Side-chain replacements in a nanobody directed at a Wolbachia tetratricopeptide repeat protein

A helical surface that mixes exposed hydrocarbon with charged and amide side chains poses a double problem: a binder has to cover the nonpolar groups while compensating any polar groups that it takes out of water. The site examined here, on a tetratricopeptide repeat protein from an unclassified Wolbachia, was of this kind. All structures and outcomes were computational predictions, untested by experiment.

The target sequence was: MFERVSPVFEKHYGSGHIQVAKLLVSHGGTHGDLGDHKEKKELLEQAFPIFEEHYGPDHPEVAKLLADLCEVYGTLGDHKKQQESFARAVSIFKEHQSPNHF

The starting nanobody was: QVQLQESGGGLVQPGGSLRLSCAASGSNFLIGEMGWYRQAPGKQREQVATIDDEGSTNYADSVKGRFTISRDNAKNTVYLQMNSLKPEDTAVYYCNAYYISRGGDIGESWGQGTQVTVSS

Co-folded model of the target and the binder:
């Protein structure tokens, strides 16, 4: 059922639309909850370039998706991609911290 | 949430040594970069040293060759070995960690600080 919602949204909004990418992220979360971590990774990777284009590469929403990717890469044992995703997500987080944060 | 506990501060004579420790506790998160920062009275907080989860380090120029950061990932603990201490090193030293919690939220934690005083 969830899989059929994604194709319907693609026809309505187009495959590169941010709303489709958000559904891909939600769909990936459902697969992750069921233990299907490879499918989660693929869905998040499909959503990622759409997030980057929509929000910009240094936006907090991109950092949140990088953090989700970091978690799934760690679960799948891809430590290189895990580290790259983690480092980038933290870099974005640091850029959006208030000077008065500390 | 990640909580950080510093220890090892104190009073020491110039040329002496101290070892600071900072243990991270909490559940269900991945600890990434950890580091030590310091703040002397009337000054802004400055980075002293950082270490990422793969062991890559970065040091402030003022401490290179005197301070060594290390970590024990099994204990989620970062250390700062401080040798050849100078009066200019007097400050409150703070531990910092970046982490990703379950669910993909990115966070940053700071310890309460530990006082280091270098005085004759």
């Amino acid at each position: 059922m969830f899989e059929r919602v994604s194709p319907v949204f693609e026809k309505h909004y187009g495959s590169g639309h941010i709303q489709v990418a958000k559904l891909l992220v939600s769909h990936g979360g459902t697969h992750g909850d069921l233990g299907d971590h490879k499918e989660k990774k693929e869905l998040l990777e499909q959503a990622f370039p759409i997030f980057e284009e929509h929000y910009g590469p240094d936006h907090p929403e991109v950092a949140k998706l990088l953090a989700d990717l970091c978690e799934v890469y760690g679960t799948l044992g891809d430590h290189k991609k895990q580290q790259e995703s983690f480092a980038r997500a933290v870099s974005i987080f640091k850029e959006h911290q208030s000077p008065n944060h500390f | 949430q990640v909580q950080l506990q510093e220890s090892g501060g104190g009073l020491v004579q110039p040329g002496g040594s101290l070892r600071l420790s900072c243990a991270a506790s909490g559940s269900n998160f991945l600890i990434g970069e950890m580091g030590w920062y310091r703040q002397a009275p009337g000054k802004q907080r400055e980075q002293v040293a950082t270490i990422d989860d793969e062991g890559s380090t970065n040091y402030a120029d003022s401490v290179k060759g005197r301070f060594t950061i290390s970590r024990d990932n099994a204990k989620n603990t970062v250390y700062l070995q401080m040798n050849s201490l100078k009066p200019e090193d007097t400050a409150v030293y703070y531990c910092n960690a970046y982490y990703i919690s379950r669910g993909g939220d990115i966070g940053e934690s700071w310890g309460q600080g530990t006082q280091v005083t270098v005085s004759s």

Residues were numbered sequentially along each chain, without an antibody numbering scheme.

(1) The first mutant changed glutamate 33 to asparagine in CDR1, and aspartate 53 to methionine and glutamate 54 to asparagine in CDR2. Glu33 had formed a salt bridge with target Lys94, while Asp53 had grazed target Gln83 and Glu54 had rested against it. Predicted binding showed a large gain over the starting design. Asn33 now hydrogen-bonded to target Gln83 and touched Phe86, Met53 lay against target Cys70, Gln82 and Phe86 with a backbone hydrogen bond to Gln83, and Asn54 hydrogen-bonded to the backbone of target His79. Neutral side chains probably cost less to bury here than carboxylates, although no single replacement could be credited. All three were carried forward.

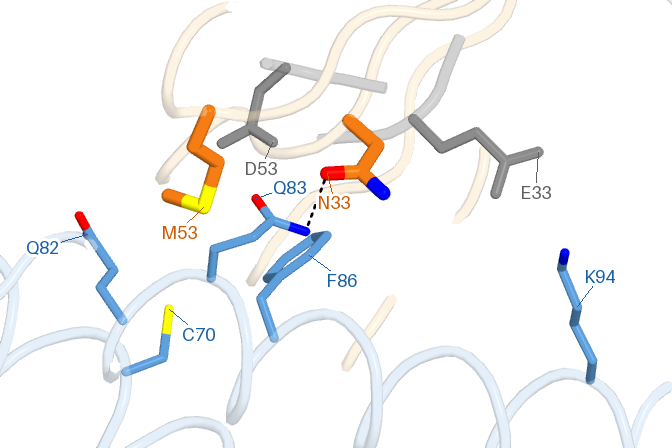
Aspartate 53 to methionine and glutamate 33 to asparagine, with old side chains in gray, new ones in orange, and target Cys70, Gln82, Gln83, Phe86 and Lys94 in blue. Here and below, any dashes link polar atoms that lie close in one sampled model; the discussion ignores those that don't recur across predictions.

(2) Glycine 32 to alanine in CDR1 was combined with tyrosine 98 to tryptophan and aspartate 105 to asparagine in CDR3. Gly32 had just reached target Phe86, Tyr98 had covered target Phe86, Val90, Phe93 and Lys94, and Asp105 had paired with target Lys64. Predicted engagement with the target faded sharply. No reliable binding arrangement emerged, so crowding by the larger side chains could not be distinguished from loss of the salt bridge.

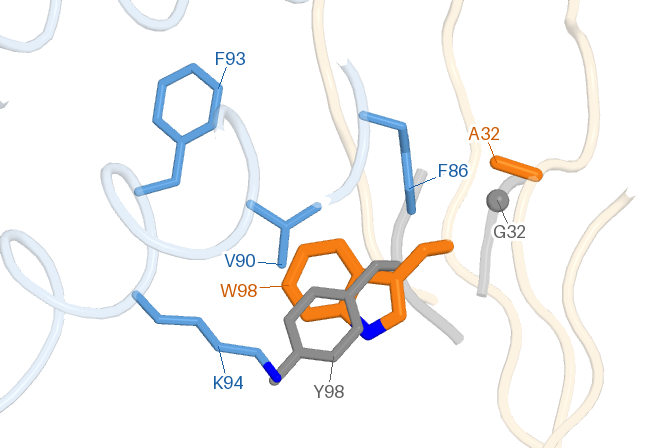
Tyrosine 98 to tryptophan and glycine 32 to alanine, with target Phe86, Val90, Phe93 and Lys94.

(3) In CDR3, glutamate 108 was changed to serine. Glu108 had lain against target Phe93 and His101 and hydrogen-bonded to Gln97 and His101. With this replacement, contact with the target was expected to weaken greatly. Ser108 found no stable partner, and the binder also lost its hydrogen bond to target His79 and salt bridge to Lys64. Serine was probably too short to reach the polar groups that glutamate had engaged.

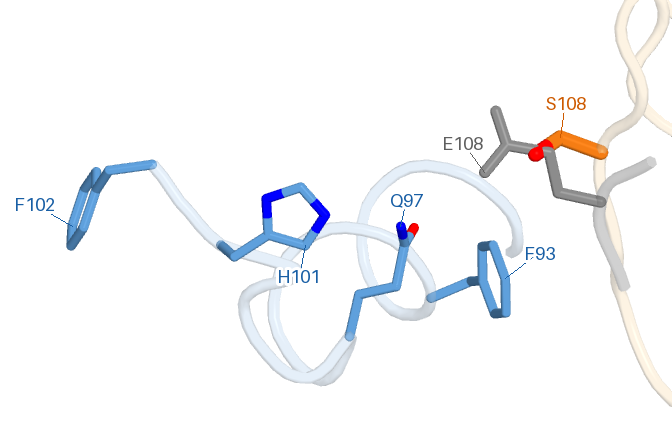
Glutamate 108 to serine, with target Phe93, Gln97, His101 and Phe102.

(4) This CDR3 mutant carried tyrosine 99 to glutamate, glycine 104 to serine and glycine 107 to serine. The old residues had only brushed the target, Tyr99 at Phe86, Gly104 at Lys64 and Ala67, and Gly107 at Phe93. On evaluation, the combination hurt predicted binding. Ser104 gained a hydrogen bond to target Asp68, but binder Asn54 and Ile106 lost their packing against target His79 and Val90, respectively. The added bond apparently failed to offset the other changes.

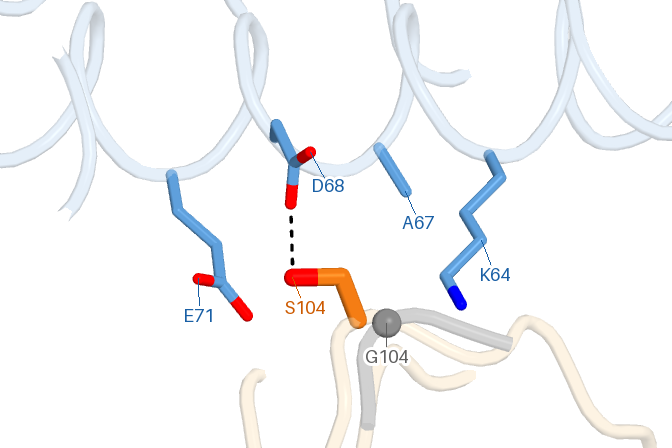
Glycine 104 to serine, with target Lys64, Ala67, Asp68 and Glu71.

(5) Aspartate 52 to threonine and asparagine 54 to arginine in CDR2 accompanied glycine 103 to serine in CDR3. Asp52 had leaned on target Gln83, Asn54 had bonded to target His79, and Gly103 had skimmed target Lys64. Introducing all three was predicted to weaken binding severely. The nanobody could not be placed with confidence. Arginine may have been unfavorable near target Lys80, but no contacts were available to support that inference.

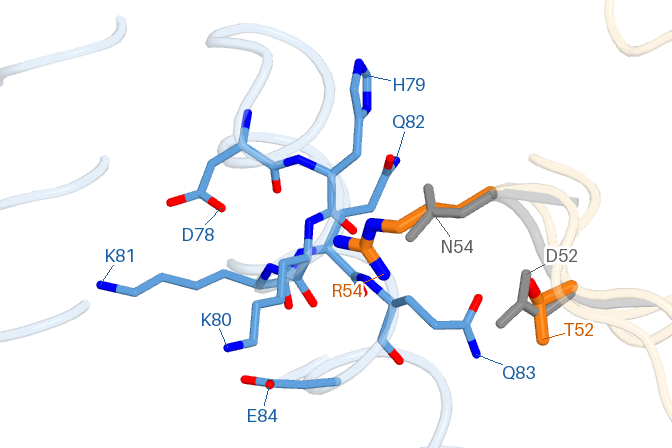
Asparagine 54 to arginine and aspartate 52 to threonine, superposed on the earlier design's pose, with target residues Asp78 through Glu84.

(6) The next mutant changed asparagine 54 to serine, aspartate 105 to tyrosine and glutamate 108 to aspartate. Their polar partners on the target had been His79 for Asn54, Lys64 for Asp105, and Gln97 and His101 for Glu108. Following these replacements, the nanobody was predicted to bind about as strongly as before. Ser54 touched target Gln83, while Tyr105 and Asp108 held no lasting contacts. The binder shifted, bringing its Leu30 onto target Ala67, Cys70 and Glu71, which may have compensated for the lost bonds. The mutant was not retained.

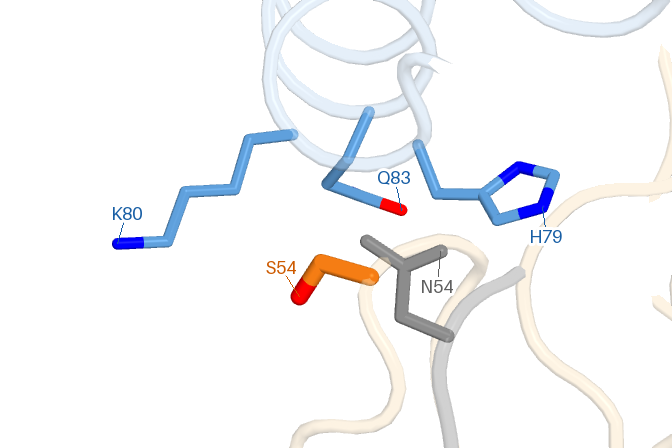
Asparagine 54 to serine, with target His79, Lys80 and Gln83.

(7) Tyrosine 98 to serine was tested alone. The Tyr98 ring had spanned target Phe86, Val90, Phe93 and Lys94. The computed result was a loss of binding relative to the best design so far. Ser98 scarcely reached target Phe86, and the binder slid, gaining the same Leu30 contacts but losing the hydrogen bonds of its Asn33 and Asn54. A small polar side chain presumably left the hydrophobic patch poorly covered.

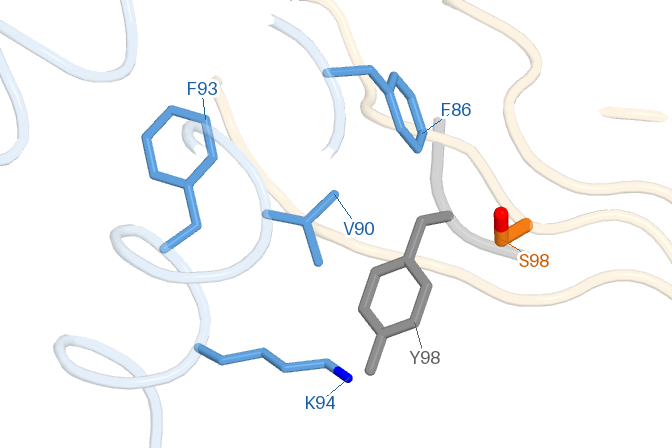
Tyrosine 98 to serine, with target Phe86, Val90, Phe93 and Lys94.

(8) Tyrosine 98, lying over the same patch, was next changed to lysine. Engagement with the target was predicted to fade. Lys98 made only marginal contact with target Phe86, and the binder shifted much as it had with serine. Length alone therefore seemed a poor substitute for a flat, uncharged ring.

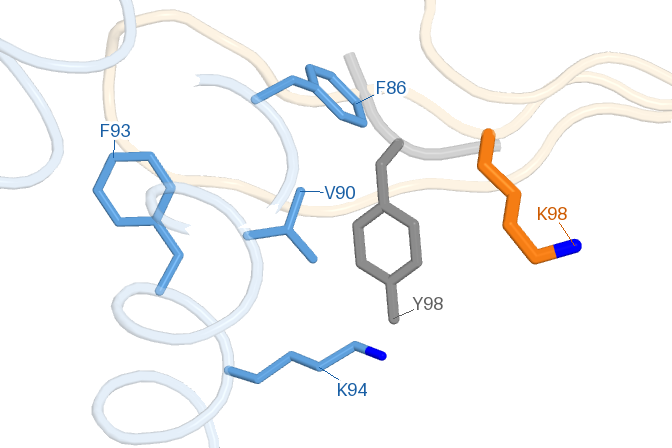
Tyrosine 98 to lysine, with target Phe86, Val90, Phe93 and Lys94.

(9) Glycine 32, which had lightly touched target Phe86, was changed to tyrosine. With this replacement applied, contact was expected to weaken drastically. No dependable complex was obtained. The position may have lacked room for a ring, or CDR1 may have needed a backbone conformation accessible mainly to glycine.

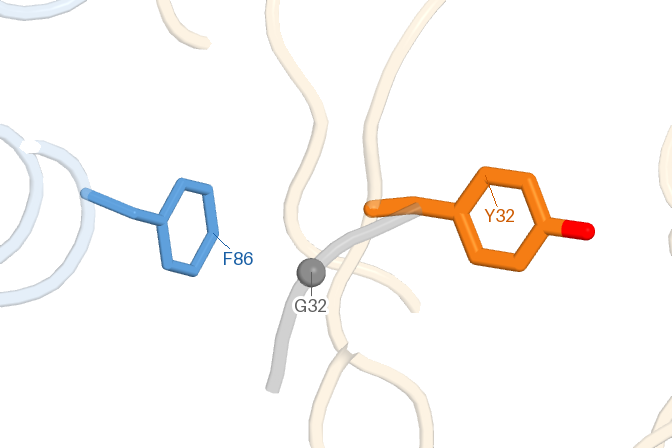
Glycine 32 to tyrosine, with target Phe86.

(10) Leucine 30 to glycine and asparagine 33 to glutamine in CDR1 were joined by aspartate 105 to glutamate. Leu30 had grazed target Cys70 and Gln82, Asn33 had engaged target Gln83 and Phe86, and Asp105 had paired with target Lys64. Together the replacements hurt modelled binding. Gly30 made no persistent contact, Gln33 and Glu105 failed to reproduce their predecessors' bonds, and binder Ile100 came away from target Ala67. An extra methylene may have misplaced each polar group, although the effects were not separated.

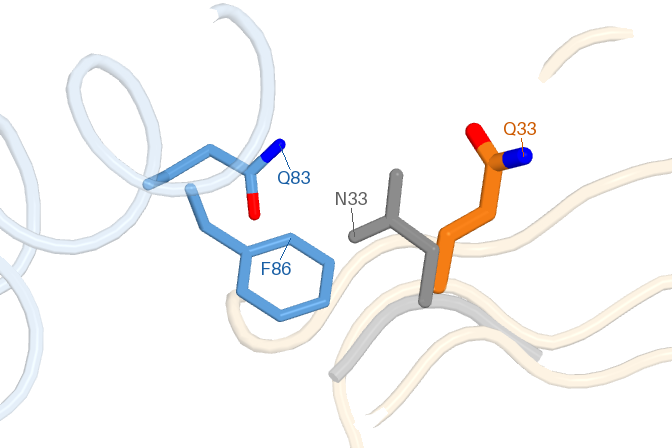
Asparagine 33 to glutamine, with target Gln83 and Phe86.

(11) CDR3 received aspartate 105 to tryptophan, glycine 107 to phenylalanine and glutamate 108 to tryptophan. Asp105 had paired with target Lys64, Gly107 had brushed target Phe93, and Glu108 had bonded to target Gln97 and His101. Their introduction was predicted to weaken binding greatly. In a shifted complex, Trp105 met target Gln97 and Phe107 met target Phe102, but Trp108 hardly touched the target, and binder Asn33 and Asn54 lost their hydrogen bonds. Added aromatic surface apparently could not replace the polar contacts.

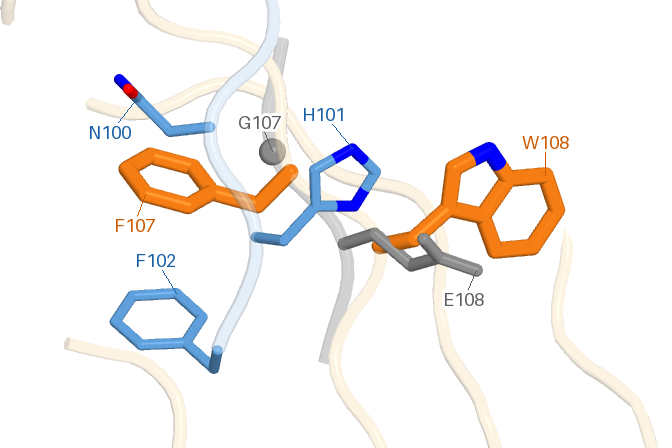
Glutamate 108 to tryptophan and glycine 107 to phenylalanine, with the old binder superposed on the new pose beside target Asn100, His101 and Phe102.

(12) Glycine 107, at the edge of target Phe93, was changed to serine alone. Following this replacement, the nanobody was predicted to bind more strongly. Ser107 still only brushed that ring, while binder Ile100 gained contact with target Glu71. The local contacts did not explain the gain, although serine may have steadied CDR3. The replacement was carried forward, and its effect suggested that the loss in mutant 4 had involved Glu99, Ser104 or both.

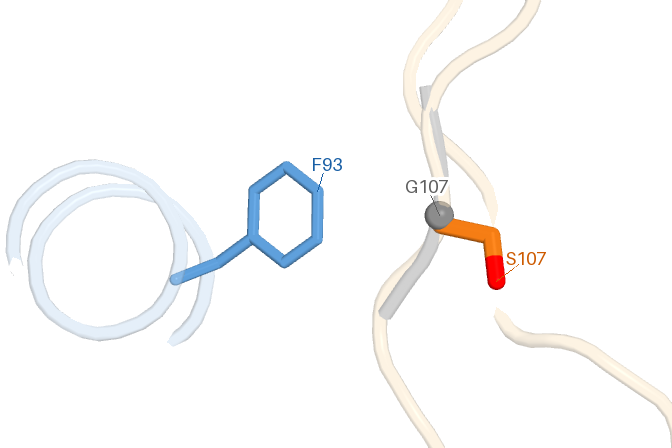
Glycine 107 to serine, with target Phe93.

(13) The design carrying Ser107 received aspartate 52 to threonine, methionine 53 to phenylalanine and tyrosine 98 to arginine. Asp52 had touched target Gln83, Met53 had engaged target Gln82, Gln83 and Phe86, and Tyr98 had covered the hydrophobic patch. The computed result was a large loss of binding relative to the best design so far. No credible placement was found. A rigid ring and a new charge may both have fitted poorly around target Phe86.

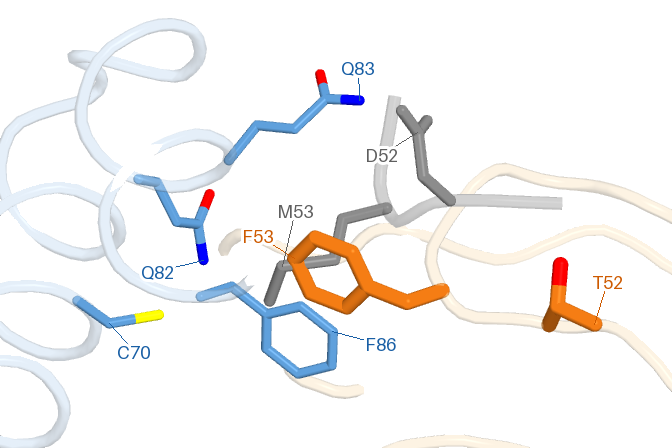
Methionine 53 to phenylalanine and aspartate 52 to threonine, with target Cys70, Gln82, Gln83 and Phe86.

(14) Glycine 32 to arginine was combined with isoleucine 100 to proline and glycine 104 to tyrosine. Ile100, in CDR3, had nestled against target Ala67, Cys70, Glu71 and Phe86, whereas both glycines had made only glancing contacts. Predicted engagement fell steeply. The nanobody docked differently, with Pro100 on target Phe93, His96 and Gln97, Tyr104 on target His59, Pro60 and His96, and Arg32 without a stable partner. The altered loops probably no longer matched the original site.

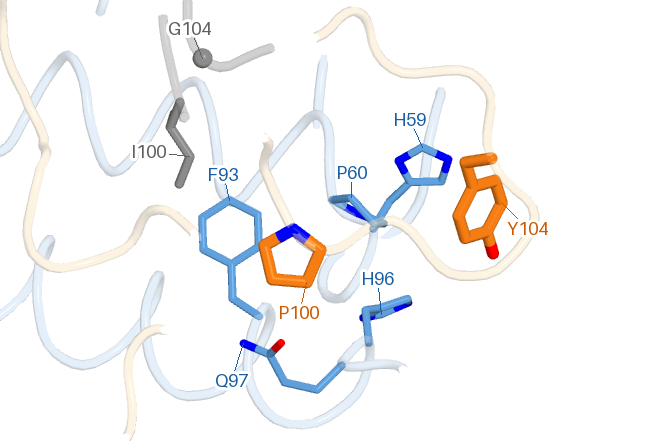
Isoleucine 100 to proline and glycine 104 to tyrosine, with the old binder superposed on the new pose beside target His59, Pro60, Phe93, His96 and Gln97.

(15) Glycine 104, which had skimmed target Lys64 and Ala67, was changed to valine. With valine in place, contact was expected to become much weaker. Val104 pressed against target Asp68, and binder Ile100 lost its contact with target Glu71. Since serine here had also accompanied a loss, a side chain of either polarity may have disturbed the seating of the loop.

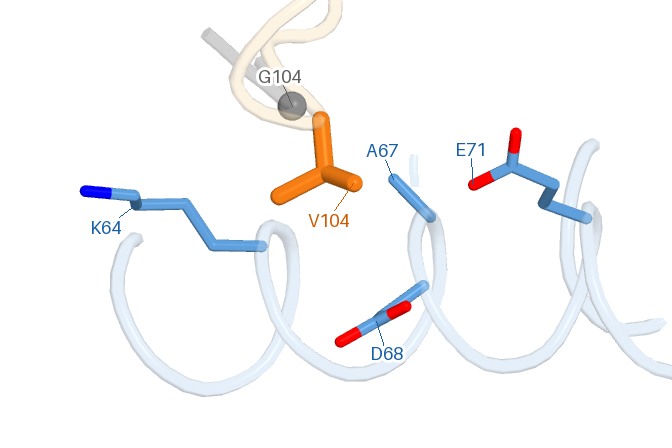
Glycine 104 to valine, with target Lys64, Ala67, Asp68 and Glu71.

(16) The neighboring glycine 103, in faint contact with target Lys64, was changed to serine. This neither helped nor hurt predicted binding appreciably. Ser103 made a backbone hydrogen bond with that lysine, perhaps merely replacing a bond to water. It was not retained, but its neutrality pointed toward the CDR2 replacements as the source of the loss in mutant 5.

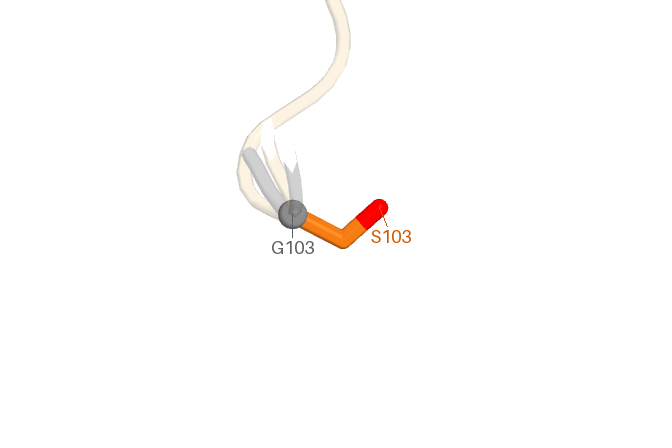
Glycine 103 to serine, with no target residue near enough to be drawn.

(17) Glycine 32, beside target Phe86, was changed to leucine. Introducing leucine was predicted to weaken binding severely, and the complex could not be modelled reliably. An aliphatic side chain thus fared like an aromatic one, consistent with a need for glycine's small size or backbone freedom.

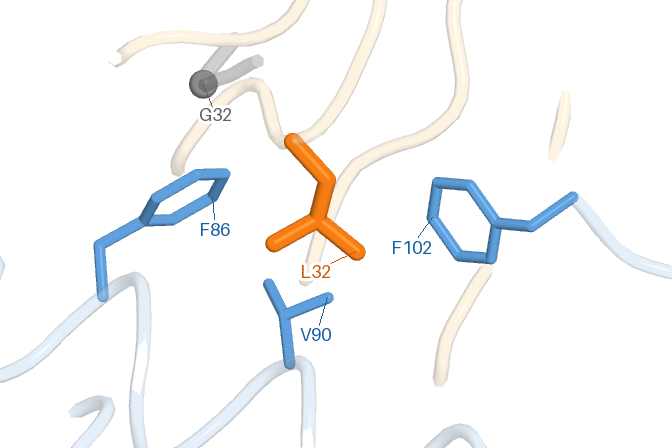
Glycine 32 to leucine, with target Phe86, Val90 and Phe102.

(18) Aspartate 52, which had rested on target Gln83, was changed to proline. Afterward, the nanobody was predicted to bind more weakly. Pro52 kept only a trace of that contact. The reduced packing, or the constraint that proline placed on the CDR2 backbone, may have been responsible.

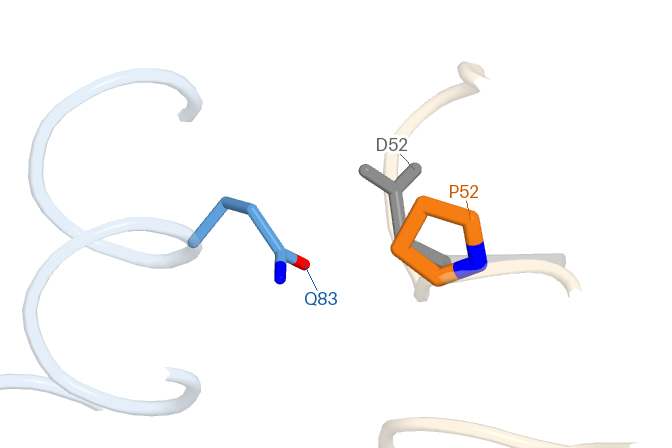
Aspartate 52 to proline, with target Gln83.

(19) Tyrosine 99, which had only grazed target Phe86, was changed to tryptophan. Computed binding showed a large loss relative to the best design so far. Trp99 touched the target just as lightly, while binder Glu108 lost its packing against target Phe93. These small changes did not explain the size of the loss, although the larger ring may have distorted CDR3.

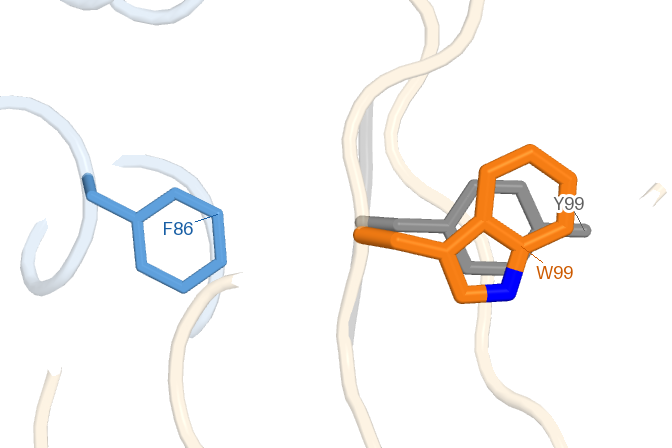
Tyrosine 99 to tryptophan, with target Phe86.

The best design overall was mutant 12, which combined glutamate 33 to asparagine, aspartate 53 to methionine, glutamate 54 to asparagine and glycine 107 to serine. Its interface was modelled with confidence, and its predicted binding was far better than that of the starting nanobody.

Its sequence was: QVQLQESGGGLVQPGGSLRLSCAASGSNFLIGNMGWYRQAPGKQREQVATIDMNGSTNYADSVKGRFTISRDNAKNTVYLQMNSLKPEDTAVYYCNAYYISRGGDISESWGQGTQVTVSS

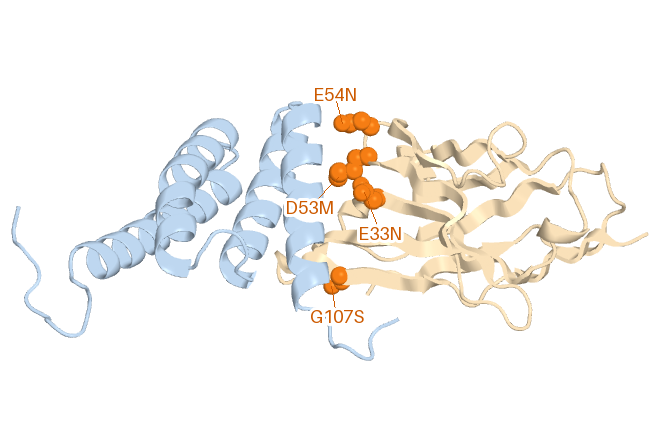
The whole final complex, with the target in pale blue, the binder in pale orange and the side chains that differ from the start as orange spheres.

The predictions favored a binder that covered target Phe86, Val90 and Phe93 and their neighbors with uncharged, largely nonpolar side chains: an aromatic Tyr98, aliphatic Ile100 and Ile106, and a flexible Met53. Around this center they favored polar residues of suitable reach, with Asn33 and Asp52 at target Gln83, Asn54 at target His79, and the long Glu108 at target Gln97 and His101. Serine was preferred to glycine at binder position 107. The evidence for Tyr98, Glu108, Asp52 and Ser107 came from single replacements, whereas the others rested on combined replacements or contacts alone.

The predictions disfavored side chains at binder Gly32 and Gly104, small or positively charged residues at 98, proline at 52 and tryptophan at 99. Shortening Glu108 was tolerated only alongside other replacements in a shifted complex. An added hydrogen bond or aromatic contact did not in itself ensure better predicted binding, and a residue that hardly touched the target could not be assumed to have room to grow.